Designing a minibinder against a DUF5678 domain-containing protein

A phenylalanine on a loop marks one end of the site on this target, a DUF5678 domain-containing protein from Chloroflexota. Beside it run helices lined with leucines and isoleucines. The binder is a helical protein of 74 residues. All structures and binding effects here are computed, and would need confirming by experiment.

Target sequence: MPLLLRYKRGKMRDNGRPIFTKEELKKIIEDAGGPAAIYASLKIFTERSNRMFAAMERLTEQYPHKWGSILDNGELCIGDTRRDVMDQLEKAGQTGTPVIKYLDPDPPLMII

Starting binder sequence: MDVEDVLDFLKNILETGDPSNKTIFKKLIAVIALLKEEGGFSKKEKKKLVKVLKAAKKKGNKKAIEKIISILEQ

At the start, the binder's second helix lies against the target's Leu25, Ile28, Ile29, Ile38, Tyr39 and Leu42. Its first helix reaches the target's Phe45, and its fourth meets that loop phenylalanine, Phe20. Every mutation is in the binder, and each design is built from and compared with the best design so far.

Design 1. Lys27 to His and Glu38 to Tyr both alter the second helix. Lys27 rests on the target's Thr97, while Glu38 lies against and hydrogen-bonds to its Tyr39. With these mutations, the modelled complex seems far more loosely bound. No reliable binding arrangement emerges. Losing the hydrogen bond may matter, but the two effects cannot be separated.

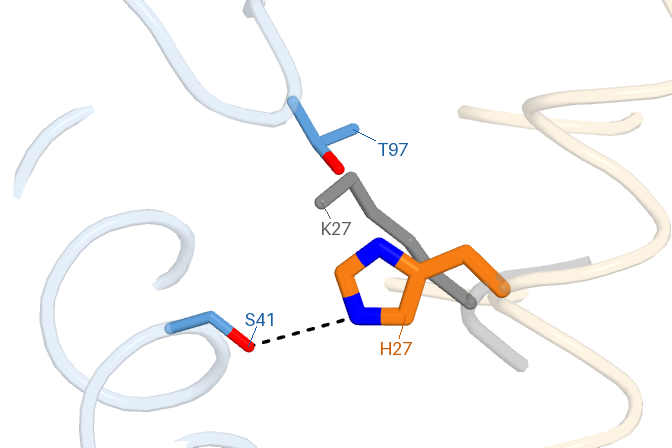
Lys27 to His near the target's Ser41 and Thr97, with the old side chain gray, the new one orange and target residues blue. Each close-up shows one of several predicted models, with close polar atoms joined by dashes; only those that persist from model to model count as bonds in the text.

Design 2. Thr16 to Asn changes a first-helix residue that only grazes the target's Trp67 and Ile100. Here the mutation lowers predicted binding. The binder's placement becomes uncertain, which such faint contacts do little to explain.

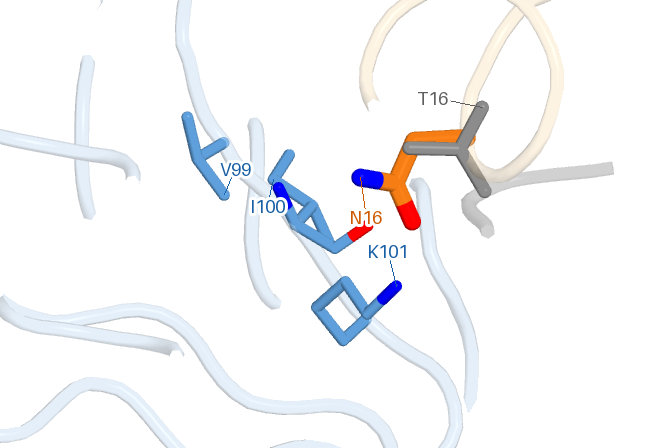
Thr16 to Asn beside the target's Val99, Ile100 and Lys101.

Design 3. Glu37 to Asp shortens a second-helix side chain lying on the target's Leu25 and Ile29. Ser70 to Pro replaces a fourth-helix residue that touches the target's Pro18 and hydrogen-bonds to its backbone. If both are made, the binder is expected to bind worse, and it has no dependable position on the target. Aspartate offers less carbon to a greasy surface and proline can disrupt a helix, so either could be responsible.

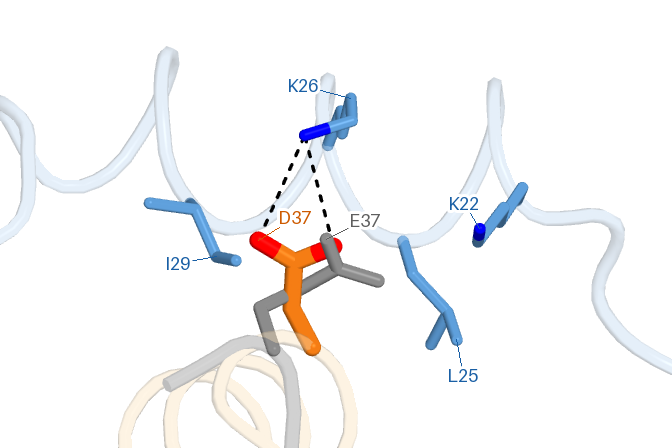
Glu37 to Asp with the target's Lys22, Leu25, Lys26 and Ile29.

Design 4. Ala30 to Tyr comes with Ser70 to Asn and Ile71 to Phe. Ala30 sits against the target's Ile38, Ser70 against its Pro18, and Ile71 against its Phe20 and Leu25. With these mutations, the binder is predicted to hold the target much less firmly. The fit is unresolved, perhaps because aromatic rings crowd spaces that smaller side chains already fill.

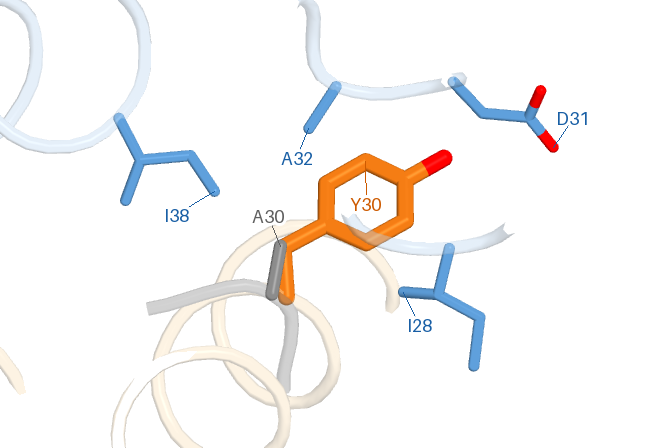
Ala30 to Tyr among the target's Ile28, Asp31, Ala32 and Ile38.

Design 5. Phe9 to Tyr and Asn12 to Trp enlarge two first-helix residues. Phe9 touches the target's Leu42 and Phe45, while Asn12 touches its Phe45 and Val99 and hydrogen-bonds to its Lys101. This variant underperforms the best design so far in predicted binding. Its contacts cannot be assigned, though a hydroxyl on a nonpolar patch or tryptophan's bulk could be the cost.

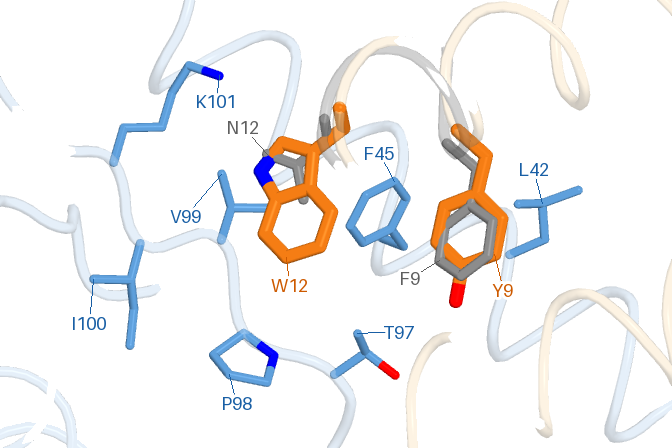
Phe9 to Tyr and Asn12 to Trp near the target's Leu42, Phe45, Val99 and Lys101.

Design 6. Phe9 to Trp, Asn21 to His and Leu34 to Tyr are made together. Phe9 rests on the target's Leu42 and Phe45, and Asn21, in a loop, brushes its Arg82. Leu34, in the second helix, nestles among the target's Ile29, Pro35, Ile38 and Tyr39. The computed complex seems far more loosely bound, with no clear arrangement. Leucine's snug surroundings may not admit tyrosine, though the other mutations could contribute.

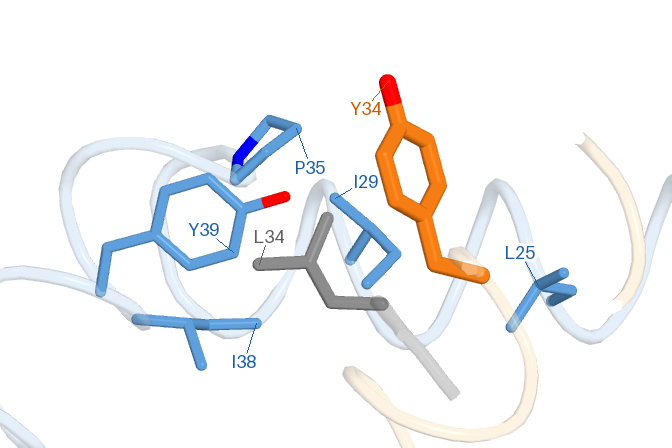
Leu34 to Tyr among the target's Ile29, Pro35, Ile38 and Tyr39.

Design 7. Asp8 to Leu and Ala33 to Leu accompany Ser70 to Asn. Asp8 skims the target's Ser49 and Asn50, Ala33 fits against its Leu25, Ile28 and Ile29, and Ser70 bonds to the backbone of its Pro18. Here the mutations sharply lower predicted binding, leaving the placement unsettled. One possibility is that the helices approach too closely at position 33 to make room for leucine.

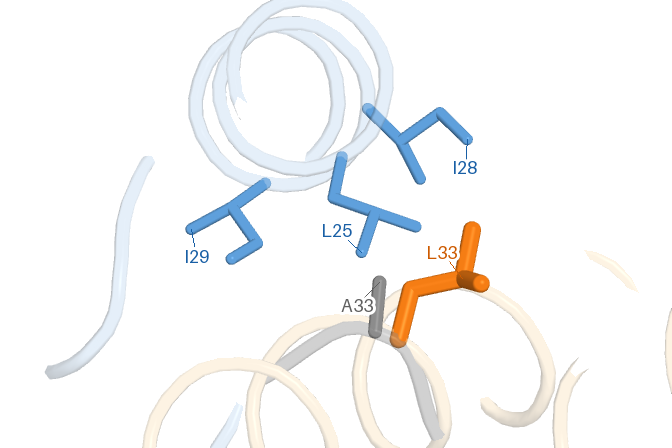
Ala33 to Leu, overlaid on the earlier design's pose, with the target's Leu25, Ile28 and Ile29.

Design 8. Asn12 to Ser, Ala30 to Gly and Gln74 to Ser all trim side chains. Asn12 contacts the target's Phe45, Val99 and Lys101, and Ala30 its Ile38. Gln74, the binder's last residue, lies on the target's Phe20 and hydrogen-bonds to its backbone. If these mutations are made, the binder is expected to bind worse. No trustworthy fit is found. Serine may be too short to replace glutamine at Phe20, but this design does not isolate that change.

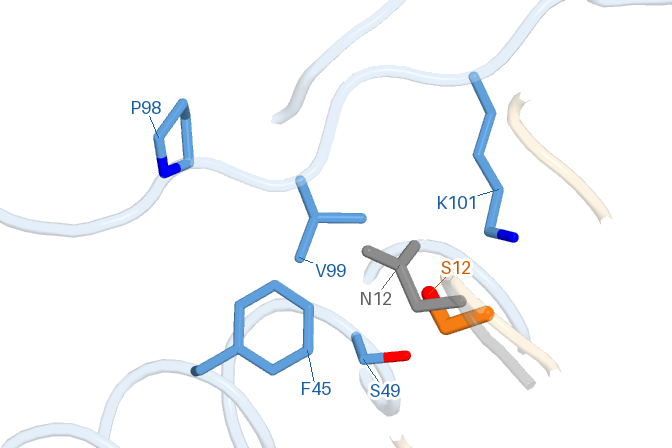
Asn12 to Ser near the target's Phe45, Ser49, Val99 and Lys101.

Design 9. Met1 to His changes the binder's first residue, which leans on the target's Tyr39 and Leu42. With histidine, the binder is predicted to hold the target less firmly, and its position becomes doubtful. Flexible, nonpolar methionine probably suits this patch better than a polar ring.

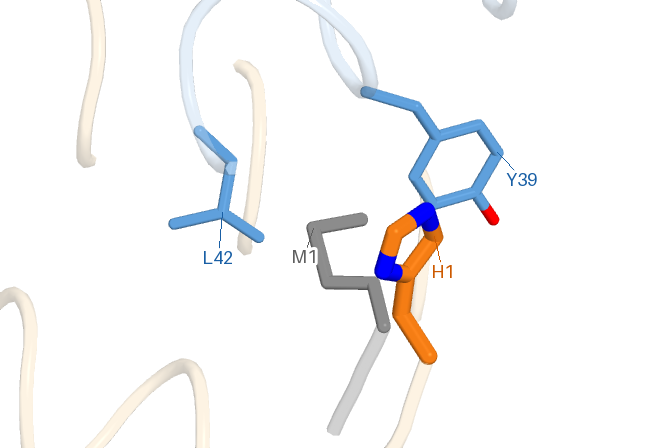
Met1 to His beside the target's Tyr39 and Leu42.

Design 10. Glu15 to Asp, Leu34 to Glu and Glu38 to Met rearrange the acidic groups. Glu15 forms a salt bridge with the target's Lys101, Leu34 sits in the hydrophobic cluster around its Ile38, and Glu38 hydrogen-bonds to its Tyr39. This variant falls far short of the best design so far in predicted binding, and yields no credible complex. Burying a charge at position 34 is a likely penalty, although both polar links are also at risk.

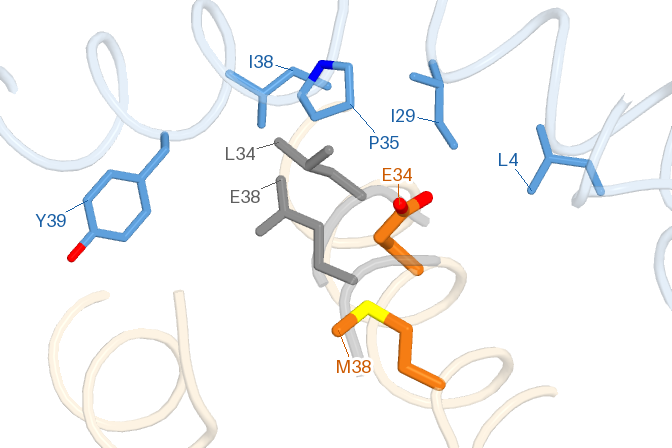
Leu34 to Glu and Glu38 to Met with the target's Ile29, Pro35, Ile38 and Tyr39.

Design 11. Glu37 to Leu replaces the acid lying on the target's Leu25 and Ile29. With this mutation, the modelled complex seems more tightly bound, and it becomes the best design so far. Leu37 meets the target's Lys22, Leu25 and Lys26, and the binder shifts. Its Ile13 now reaches the target's Phe45. Its Glu15 gives up the salt bridge to the target's Lys101, instead making a backbone hydrogen bond with that residue and touching the target's Phe53. Ser70 loses its bond to the target's Pro18. The gain likely reflects leucine's match to Leu25 and the carbon stems of the lysines, a surface more hydrophobic than their charged tips suggest.

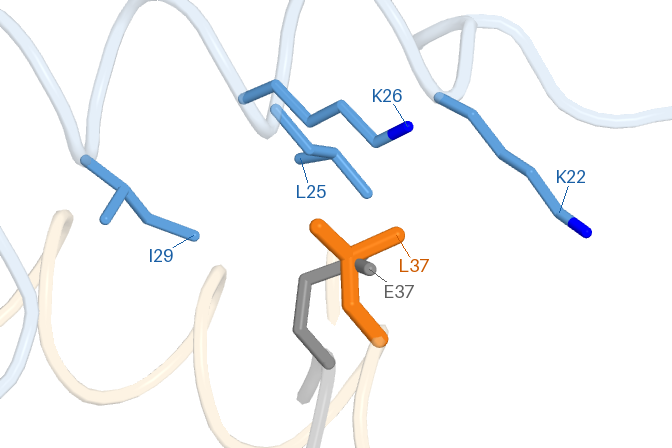
Glu37 to Leu with the target's Lys22, Leu25, Lys26 and Ile29.

Design 12. Lys67 to Gln alters a fourth-helix residue resting on the target's Phe20. Here the mutation keeps predicted binding about steady, and it is not carried forward. Glutamine touches the same ring, suggesting that the carbon stem matters more than the charge.

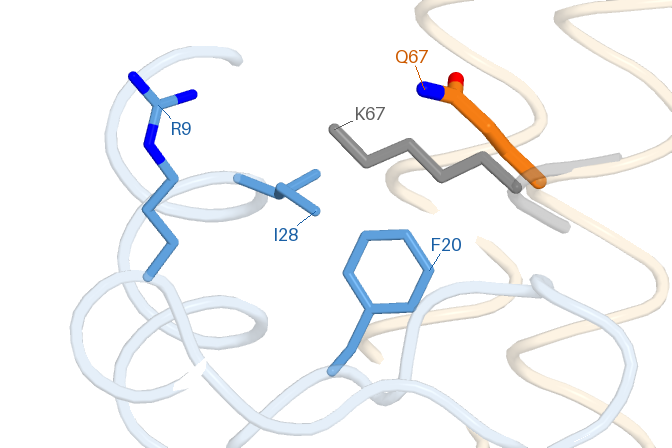
Lys67 to Gln near the target's Arg9, Phe20 and Ile28.

Design 13. Ile13 to Val, Ala30 to Gly and Val31 to Leu are combined. Ile13 touches the target's Phe45, while Ala30 and Val31 both meet its Ile38. If these mutations are made, the binder is expected to bind better, and all three are kept. Val13 still touches Phe45, Gly30 only skims the target, and Leu31 spans the target's Ile38, Tyr39 and Leu42. The binder's Phe9 and Asn12 gain the target's Thr46, and its Ile24 gains the target's Leu42. Meanwhile, Met1, Phe9 and Glu15 leave the target's Leu42, Phe45 and Phe53, respectively. Leucine's longer reach plausibly fills the groove better, but the credit belongs to the group.

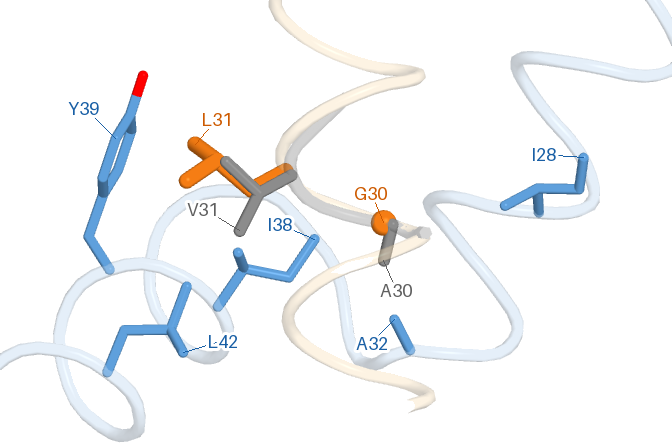
Ala30 to Gly and Val31 to Leu with the target's Ile28, Ala32, Ile38, Tyr39 and Leu42.

Design 14. Asn12 to Ser returns, paired with Pro19 to Lys. Asn12 now rests on the target's Thr46 and Ser49, and Pro19, in a loop, has no lasting contact. With these mutations, the binder is predicted to hold the target more firmly, and both are carried forward. Ser12 just grazes the target's Phe45, Lys19 stays clear, and the binder's Lys27 stops packing against the target's Ala32. These contacts do not explain the gain. Serine 12 and glycine 30 both appeared in design 8, so their worth seems to depend on the rest of the sequence.

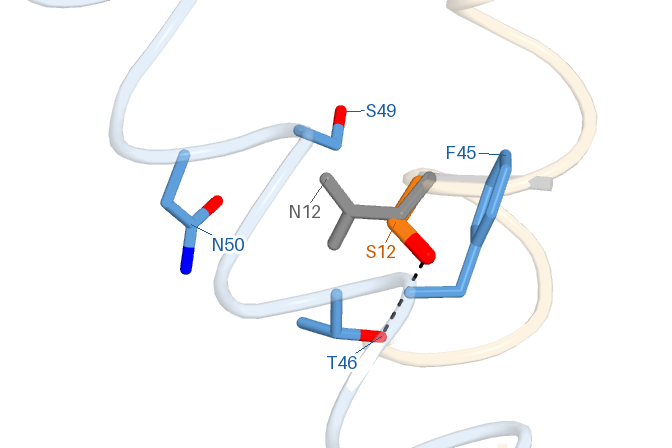
Asn12 to Ser near the target's Phe45, Thr46, Ser49 and Asn50.

Design 15. Thr16 to Asn is joined by Asp18 to Asn, in the following loop, and Phe25 to Gln, in the second helix. None of the old residues now touches the target consistently. This variant underperforms the best design so far in predicted binding. Asn16 gains a hydrogen bond to the target's Arg82, while the other two stay out of contact. The new bond does not explain the decline, which may arise within the binder's own fold.

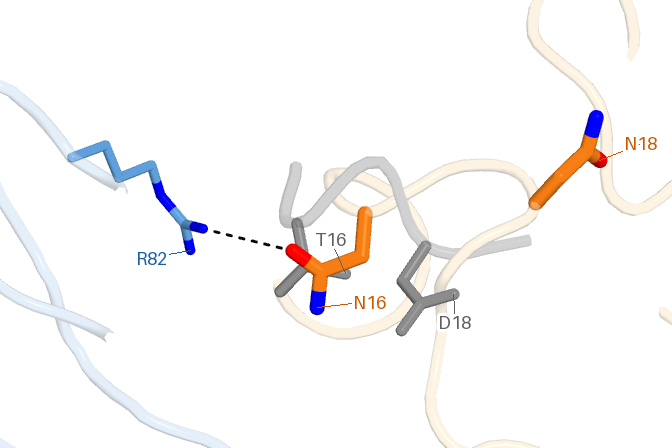
Thr16 to Asn and Asp18 to Asn near the target's Arg82, with the old binder overlaid on the new pose.

Design 16. Ile71 to Arg changes the fourth-helix residue set against the target's Phe20 and Leu25. With this mutation, the modelled complex seems far more loosely bound, and no convincing fit remains. A long, charged side chain probably suits this compact hydrophobic spot poorly.

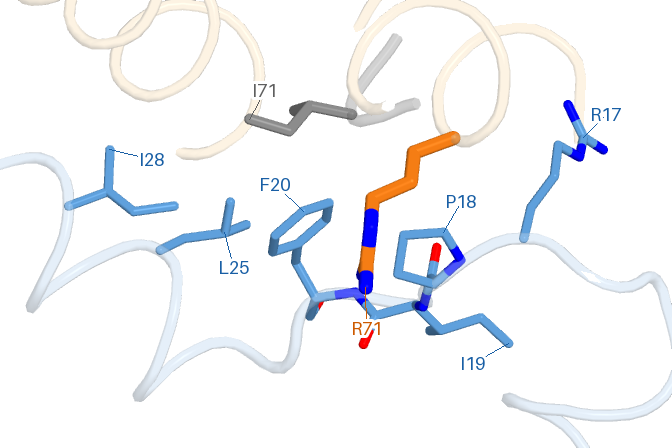
Ile71 to Arg, overlaid on the earlier design's pose, near the target's Arg17, Phe20, Leu25 and Ile28.

The best overall is design 14, carrying Asn12 to Ser, Ile13 to Val, Pro19 to Lys, Ala30 to Gly, Val31 to Leu and Glu37 to Leu. It is predicted to bind far better than the starting binder, with a confidently modelled interface.

Final binder sequence: MDVEDVLDFLKSVLETGDKSNKTIFKKLIGLIALLKLEGGFSKKEKKKLVKVLKAAKKKGNKKAIEKIISILEQ

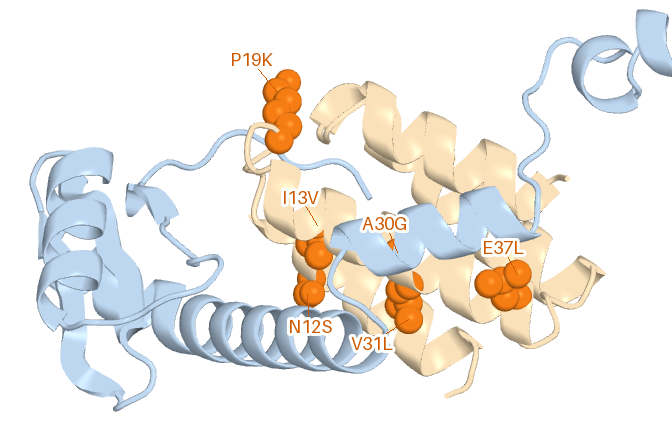
The final complex, with the target pale blue, the binder pale orange and side chains that differ from the start as orange spheres.

For this target, the predictions favor an aliphatic face on the binder's second helix. Leu31 covers the target's Ile38 and Leu42, Leu34 its Ile29, Pro35 and Tyr39, and Leu37 its Lys22 and Leu25. The binder's Ile29 meets the target's Ile28, and small residues appear to suit positions 30 and 33. Of these, only Leu37 was tested alone.

Around the target's Phe20, the predictions favor isoleucine at binder position 71, with lysine or glutamine at 67 and Gln74 bonding to the target's backbone. At the other end, the binder's Met1 and Phe9 supply nonpolar cover for the target's Tyr39 and Leu42, and its Lys27 hydrogen-bonds to the backbone of the target's Ala32.

The predictions disfavor arginine at binder position 71, histidine at 1 and asparagine at 16. Combined mutations also argue, less certainly, against charge at 34 and extra bulk at 9, 30, 33, 34 or 71. Well-fitted hydrophobic side chains appear to count for more here than any one polar link.